The binder covers a patch of the Aste57867_22758 protein from Aphanomyces stellatus that is built mostly of loops, together with a stretch of strand. It is a 66-residue minibinder that meets this surface with two helices and the loop between them.

Target sequence: MLIAFLLVATAVSSAVGQTYCHRCTGGLLSNANDGGDRLQAPTRRMLVDPWTQGSLRYATYQRDDNFVLYSFSTGHRMPVWDAKSWSAWYTDASILRQTGQGQVIMQGDGNLVLVVLDRVVWSTETSMRGVGPYCLTLSMSCHLVILDSDCKTIWSVPSP

Starting binder: GEAEREERVRKLQASAAQLRELIAQQEAKEASGEDPEAQAEDEQGMTIADVYKLILSRVQELLREQ

Predicted structure:
Amino acid sequence: MLIAFLLVATAVSSAVGQTYCHRCTGGLLSNANDGGDRLQAPTRRMLVDPWTQGSLRYATYQRDDNFVLYSFSTGHRMPVWDAKSWSAWYTDASILRQTGQGQVIMQGDGNLVLVVLDRVVWSTETSMRGVGPYCLTLSMSCHLVILDSDCKTIWSVPSP
Amino acid sequence: GEAEREERVRKLQASAAQLRELIAQQEAKEASGEDPEAQAEDEQGMTIADVYKLILSRVQELLREQ
């Protein structure tokens, strides 16, 4: 009886570090198993902030394999940050034929990776930072951020 | 809880309403021909209005998940 209650309490207490930050609604969710952890054509190329009005931003995985944060705040589509992930393929013809066929994946270890032809061509290099689960989302300050389960920002672009 | 879910739903519904307004305004700009940026397509073949429509589609998906 006591051991069973302790196991149940332990399962409930594991909610610390096993639930997403409340700001993760609409983001890429590291532990999703239905594609909710990734951007990939044709199903999902964009990460958007569904809460923001009047100052829309979105991050998109492009056909050139770049990952870019755009803003509409001036009535124009303006790039405000990019991963420069296109540079990894300019010397490899097999990758050139596969442009736009990669994925941006929010991993369970806290790393965000861009993978083309099973190769990581760019990452945030944030493995093992913070406490999972994680999300990639857009902040109220219009940054693209990775948040851990305690709402700690472990990565942010553009840099403050 | 239920109060938190209701608040998320209200915010998503407000975003959807605002996006519908933005789409209508943007489509009017495209139709007028007076704003080249409104007619410009990105490398995906998408205008600004098309991007707003994808954002709206995502908001509607999130509403269904609540």

Every structure and every effect on binding described here is computed, with no experiment behind it. Each mutant is made from, and scored against, the best design so far, called the template.

Q: What happens with Glu43→Tyr/Leu62→Arg, in the binder's loop and second helix?

A: The pair is predicted to be very harmful. In the template, Glu43 lies against target Gln62 and Arg63 and hydrogen-bonds to the latter's backbone, though it sits near the like-charged Asp64. Leu62 rests on target Gly26 and Pro50. The mutant cannot be placed reliably, so neither substitution can be singled out.

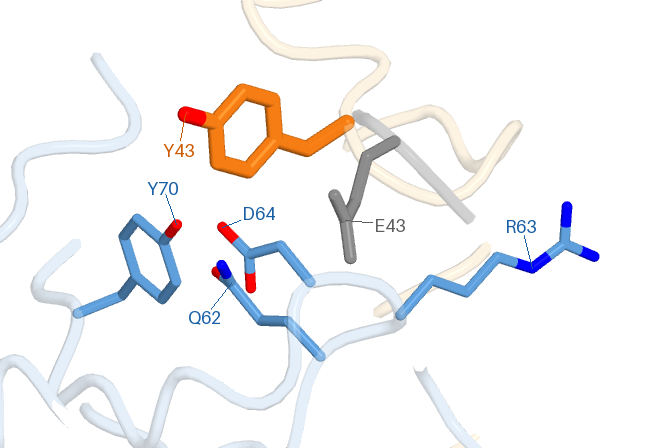
Glu43→Tyr, overlaid on the template's pose near target Gln62, Arg63 and Asp64, with the old side chain gray, the new one orange and target residues blue. The close-ups each come from a single predicted structure, whose polar contacts are dashed; some don't hold up in repeat predictions, and the text doesn't count them.

Q: How does Val51→His/Arg58→Phe, both in the second helix, compare?

A: It is a far poorer predicted binder, again with no dependable pose. Val51 normally sits against target Tyr58 and Phe72, while Arg58 touches target Val48 near the positive Arg44. A polar histidine may suit that aromatic patch badly, but the phenylalanine could also be responsible.

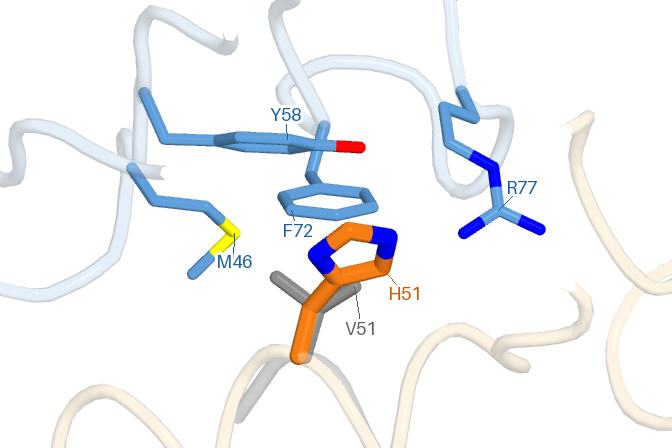
Val51→His, overlaid on the template's pose beside target Met46, Tyr58 and Phe72.

Q: What comes of Gln44→Asn/Tyr52→Leu, in the loop and second helix?

A: This mutant is far superior by the score and becomes the template. Gln44 simply leaned on target Arg45 and Arg63. The shorter Asn44 hydrogen-bonds to target Thr60, touches Gln62 and forms backbone hydrogen bonds with Arg63. Leu52 only grazes target Leu56, whereas the tyrosine met both Leu56 and Phe72. The new polar network is the likelier explanation, although the two substitutions are not separated.

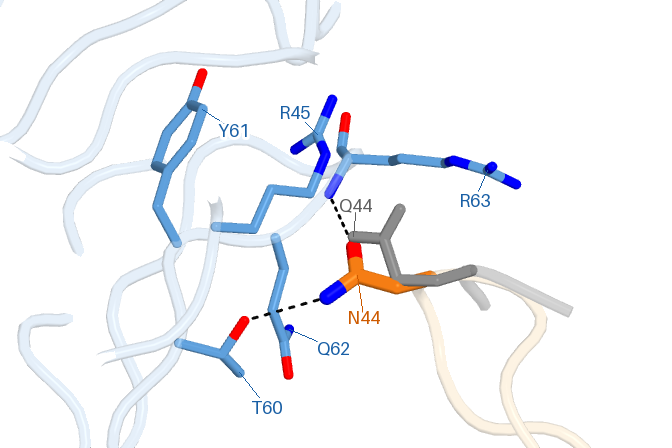
Gln44→Asn with target Arg45, Thr60, Gln62 and Arg63.

Q: And Asp42→Pro/Val51→Ile, also in the loop and second helix?

A: These are predicted to destabilize the complex severely. Asp42 had a salt bridge with target Arg77, and Val51 nestled against target Met46 and Tyr58. Proline removes the charge and constrains the loop, and isoleucine adds bulk. Either might matter, and the mutant's pose is too uncertain to tell.

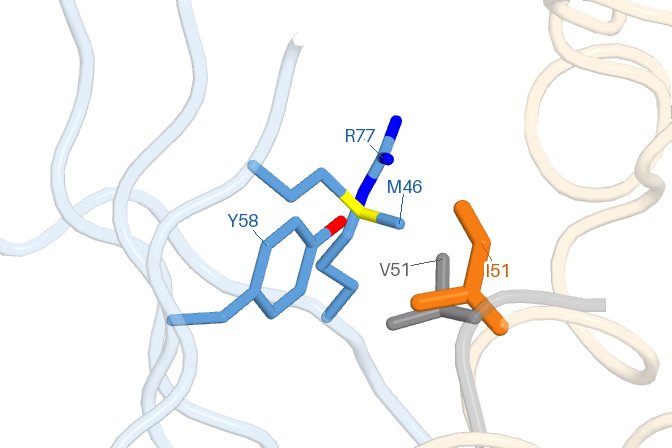
Val51→Ile near target Met46, Tyr58 and Arg77.

Q: What does Ser15→Arg/Leu54→Val, one in each helix, do?

A: It is expected to enhance affinity, and both substitutions carry forward. Ser15 hydrogen-bonded to the backbone of target Pro50 and Thr52. Arg15 extends this to Asp49 and Ser55 and lies along Thr52 and Ser55, plausibly because its long side chain can offer hydrogen bonds to several carbonyls. Val54 keeps the leucine's contact with target Met46. Other contacts shift too: binder Asp42 trades its salt bridge for a hydrogen bond to target Tyr58, and Asn44 gains one to the Tyr61 backbone.

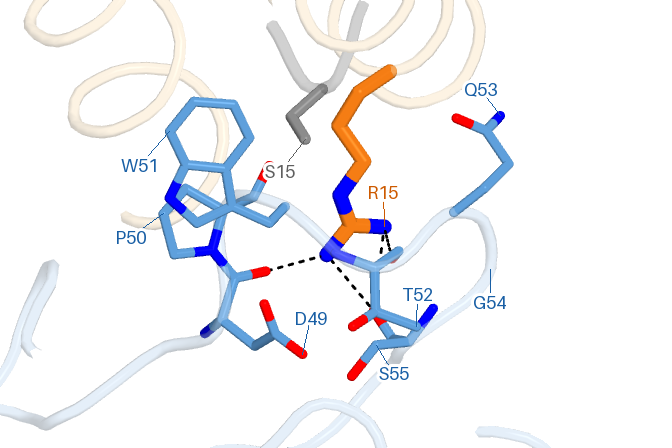
Ser15→Arg beside the target loop from Asp49 to Ser55.

Q: What is the effect of Gln18→Glu in the first helix?

A: It is predicted to be helpful and joins the template. Glu18 retains the hydrogen bond to target Gln53, settles against that residue and adds a bond to the Gly54 backbone. A carboxylate is a strong acceptor, which probably suits a backbone NH here.

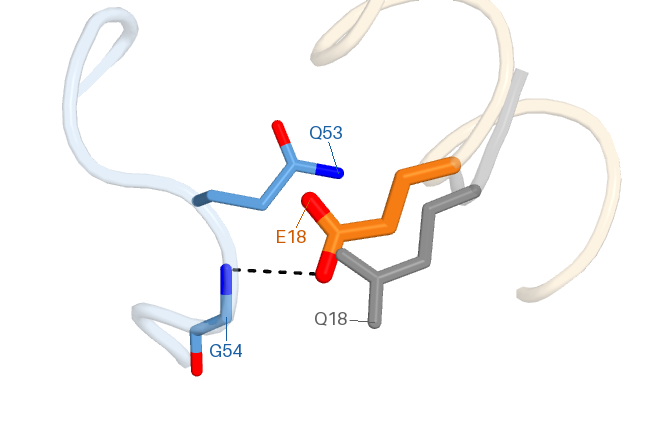
Gln18→Glu with target Gln53 and Gly54.

Q: How does Met46→Tyr in the binder's loop fare?

A: It is predicted to be harmless but no help, so the template stands. Both side chains rest on the target's own Met46, and the ring finds no additional partner.

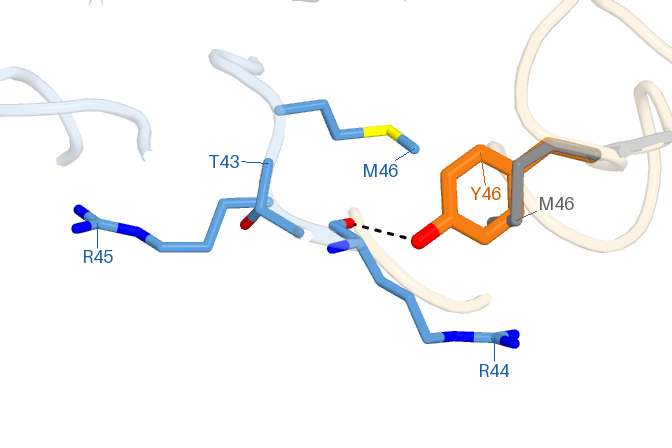
Binder Met46→Tyr near target Arg44, Arg45 and Met46.

Q: What about Asp42→Met/Val51→Trp, in the loop and second helix?

A: The pair is expected to reduce affinity sharply, and no trustworthy pose emerges. Methionine cannot reproduce the hydrogen bond from Asp42 to target Tyr58. Tryptophan is also much larger than the valine that fits against target Met46, Tyr58 and Phe72. This mutant alone cannot apportion the loss.

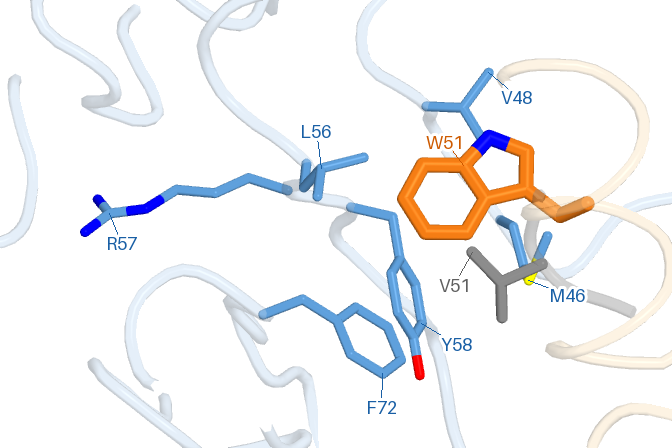
Val51→Trp among target Met46, Leu56, Tyr58 and Phe72.

Q: Where does Lys11→Glu/Ile48→Thr, one in each helix, lead?

A: To a poorer predicted binder. Position 11 only brushes target Trp51 with either charge. Thr48 still meets target Phe72 and adds a hydrogen bond to Arg77, but binder Glu18 loses its bond to Gln53. That loss, or a less hydrophobic partner for Phe72, may outweigh the gain.

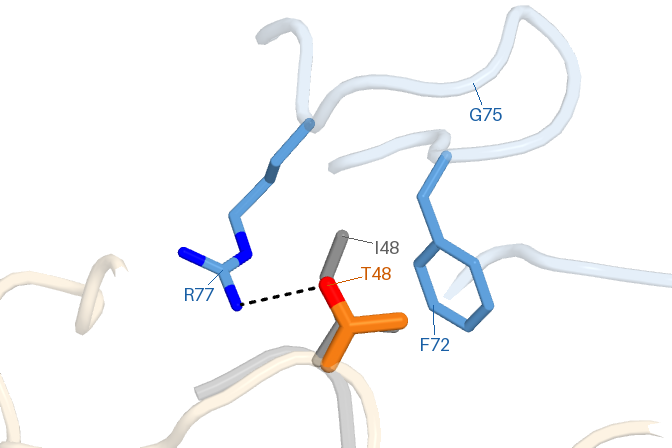
Ile48→Thr near target Phe72 and Arg77.

Q: How does Glu43→Gln/Val51→Trp, in the loop and second helix, score?

A: It is inferior by the score. Gln43 stays against target Gln62 and removes the like-charge pairing with Asp64. Trp51 keeps the valine's partners and reaches target Leu56 and Arg57, while binder Asp42 slips off Arg77. More contact thus need not mean a better fit. Since Trp51 can be modelled here, Met42 probably contributed to the earlier, larger loss.

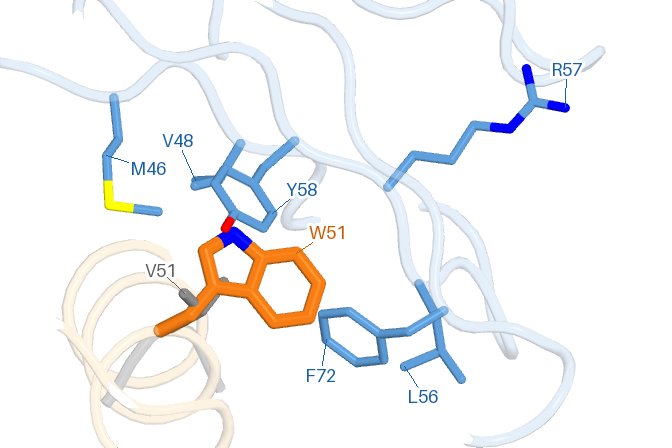
Val51→Trp with target Met46, Leu56, Arg57, Tyr58 and Phe72.

Q: What follows from Val59→Met in the second helix?

A: It is predicted to destabilize the complex greatly. Methionine touches target Pro50 as valine did, but binder Arg15 no longer rests on that proline. The longer side chain may crowd a spot that both helices share.

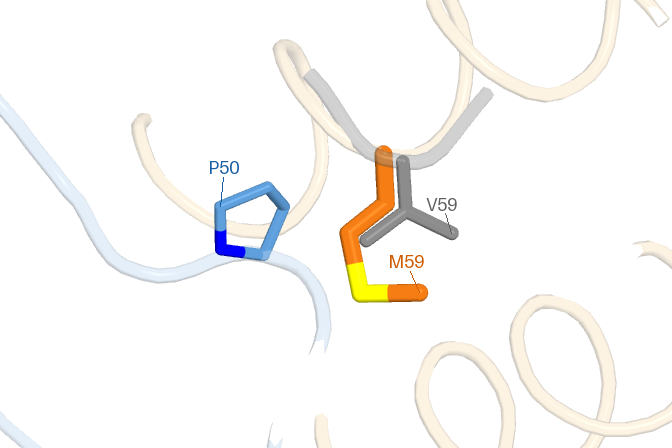
Val59→Met beside target Pro50.

Q: And Arg8→Lys/Glu37→Lys, in the first helix and loop?

A: The score is about level, and neither is kept. Lys8 lies on target Trp51 as arginine did. Lys37 gives up the glutamate's contact with target His76 and its bond to the Arg77 backbone, merely skimming Gly75. Binder Gln26 and Lys29 gain hydrogen bonds to the backbone of target Gly75 and Thr74, which may compensate.

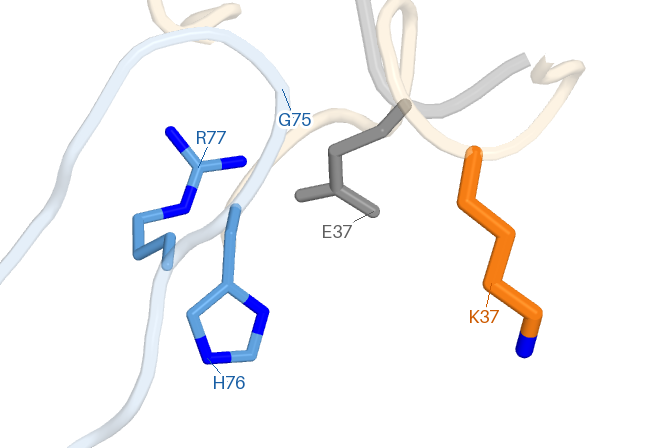
Glu37→Lys near target Gly75, His76 and Arg77.

Q: What does Ala14→Met/Leu62→Lys, one in each helix, bring?

A: It is predicted to be harmless, without earning a place in the template. Met14 reaches target Gln53, which alanine hardly did. Lys62 keeps the leucine's contacts with target Pro50 and Trp51, presumably through the hydrocarbon part of its side chain.

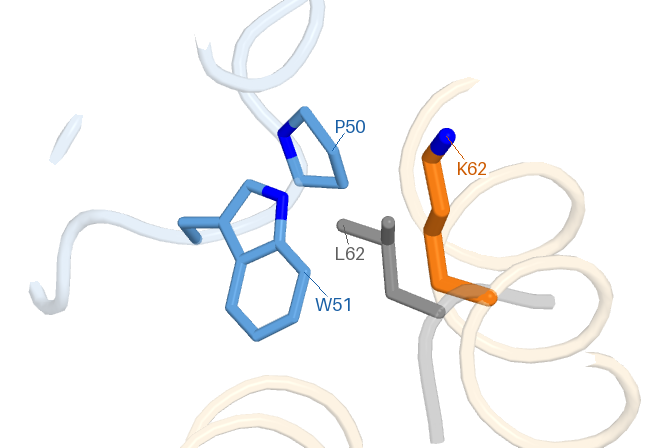
Leu62→Lys with target Pro50 and Trp51.

Q: What happens with Ala40→Lys in the loop?

A: Predicted affinity is essentially unchanged, and alanine stays. This position hydrogen-bonds to target Arg77 through its own backbone, which lysine does equally well.

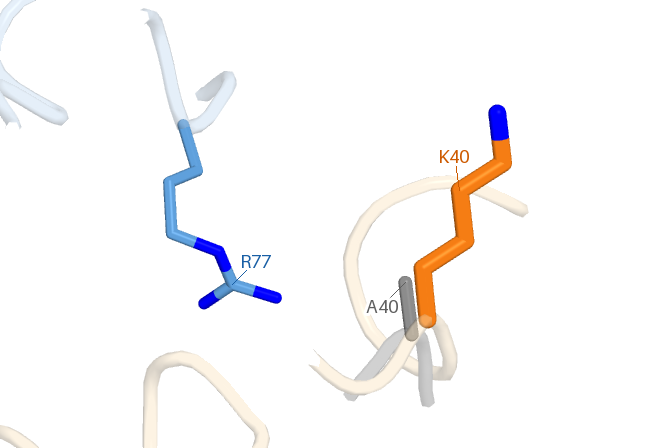
Ala40→Lys beside target Arg77.

Q: How does Ala14→Val/Glu37→Lys, in the first helix and loop, compare?

A: It scores much like the template, which remains. Val14 gains contact with target Gln53, though binder Glu18 loses its hydrogen bond there. Lys37 again leaves target His76 and Arg77 as binder Gln26 and Lys29 engage Gly75 and Thr74, suggesting that this edge can be held in more than one way.

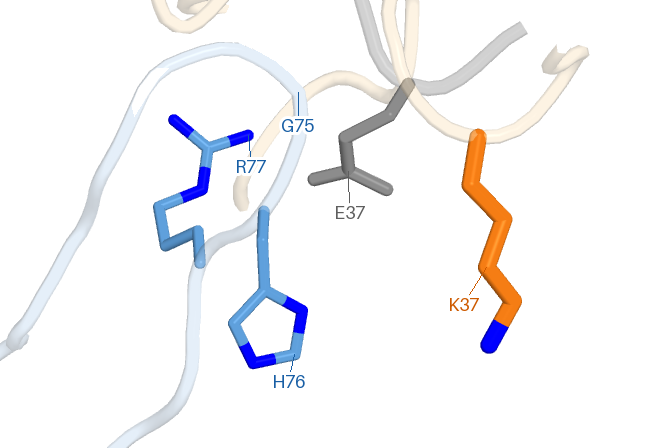
Glu37→Lys with target Gly75, His76 and Arg77.

Q: What comes of Ala14→Lys/Val59→Ala, one in each helix?

A: The pair is predicted to be neutral and is not adopted. Lys14 lies against target Gln53. Ala59 nearly loses touch with target Pro50, while binder Arg15 picks up Trp51. Shrinking position 59 seems easier to absorb than lengthening it, unless Lys14 masks a cost.

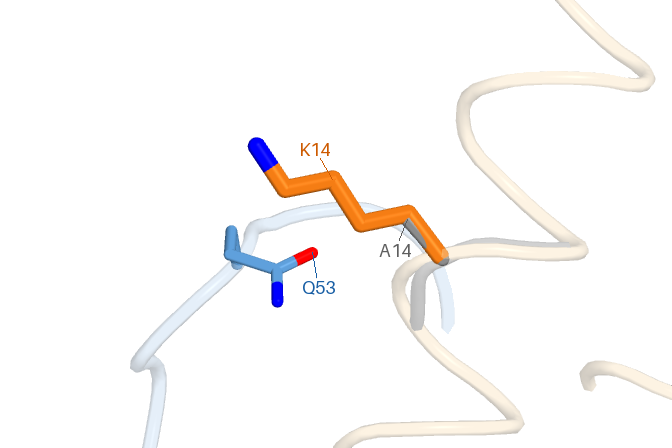
Ala14→Lys beside target Gln53.

Q: What is the effect of Leu12→Ile in the first helix?

A: It is expected to reduce affinity greatly. Ile12 still meets target Trp51, but binder Arg8 loses that ring. Arg15 exchanges its packing against target Pro50 for a hydrogen bond to its backbone, and Glu18 loses its bond to Gln53. Branching next to the backbone may shift how the whole helix sits.

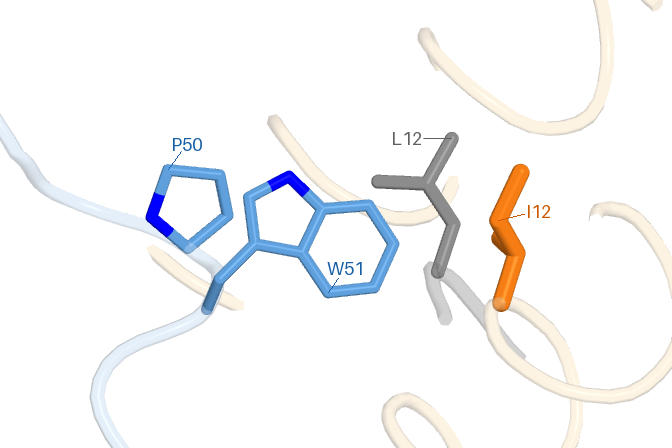
Leu12→Ile near target Pro50 and Trp51.

Q: What about Glu18→Phe, in the same helix?

A: It is predicted to be harmful. The ring cannot replace the glutamate's hydrogen bonds to target Gln53 and Gly54, and it makes only glancing contact with Leu56. This supports a need for a polar acceptor here.

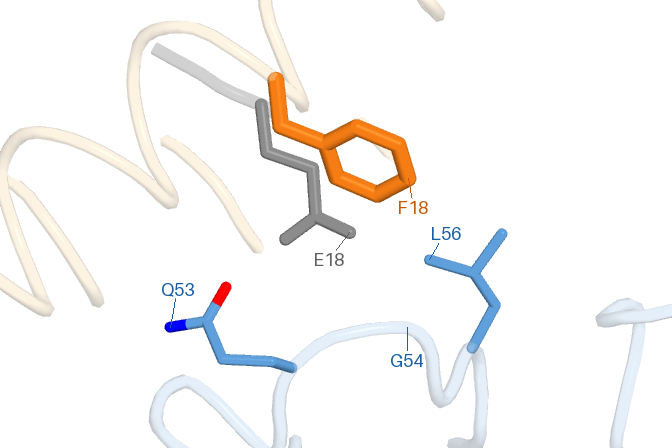
Glu18→Phe near target Gln53, Gly54 and Leu56.

Q: How does Arg15→Gln/Val59→Ile, one in each helix, fare?

A: It is far inferior by the score. Gln15 touches target Pro50 and bonds to its backbone, but lacks the arginine's bonds to Asp49, Thr52 and Ser55. Binder Glu18 also lets go of Gln53 and Gly54, and a restored salt bridge from Asp42 to target Arg77 does not make up the difference. The lost network is a likely cause, though the bulkier Ile59, still on Pro50, may contribute.

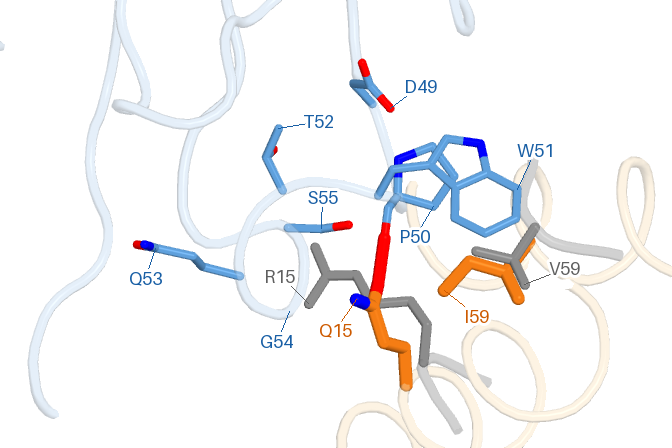
Arg15→Gln/Val59→Ile beside the target loop from Asp49 to Ser55.

The best design carries Ser15→Arg/Gln18→Glu/Gln44→Asn/Tyr52→Leu/Leu54→Val. It is a far better predicted binder than the start, and its interface is modelled with confidence.

Final binder: GEAEREERVRKLQARAAELRELIAQQEAKEASGEDPEAQAEDENGMTIADVLKVILSRVQELLREQ

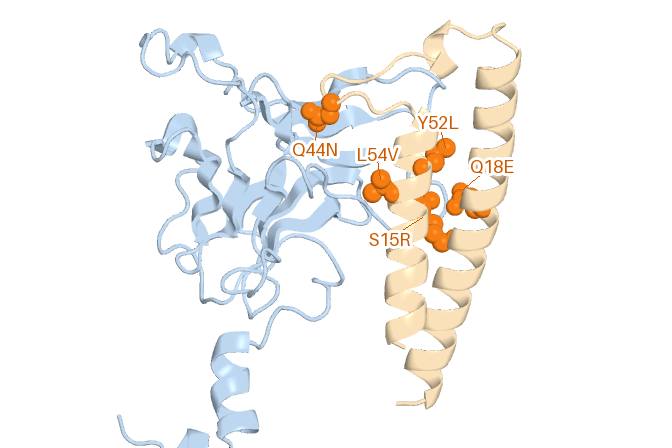
The whole final complex, with the target pale blue, the binder pale orange and side chains that differ from the start as orange spheres.

The predictions favor a binder that hydrogen-bonds to the target's exposed backbone. Arginine at binder position 15 and glutamate at 18 engage the target loop from Asp49 to Ser55, and asparagine at 44 engages target Thr60, Tyr61 and Arg63. Aspartate at 42, between target Tyr58 and Arg77, appears worth keeping, although it is never changed alone.

Beside these polar contacts, the predictions favor modestly sized hydrophobic side chains: leucine at binder position 12 against target Trp51, valine at 59 against Pro50, isoleucine at 48 against Phe72, and valine at 51 against Met46, Tyr58 and Phe72. Binder positions 14, 37, 40 and 46 appear tolerant. The changes to avoid are isoleucine at 12, methionine at 59 and phenylalanine at 18 and, on the less certain evidence of paired substitutions, a shorter side chain at 15 or a larger one at 51.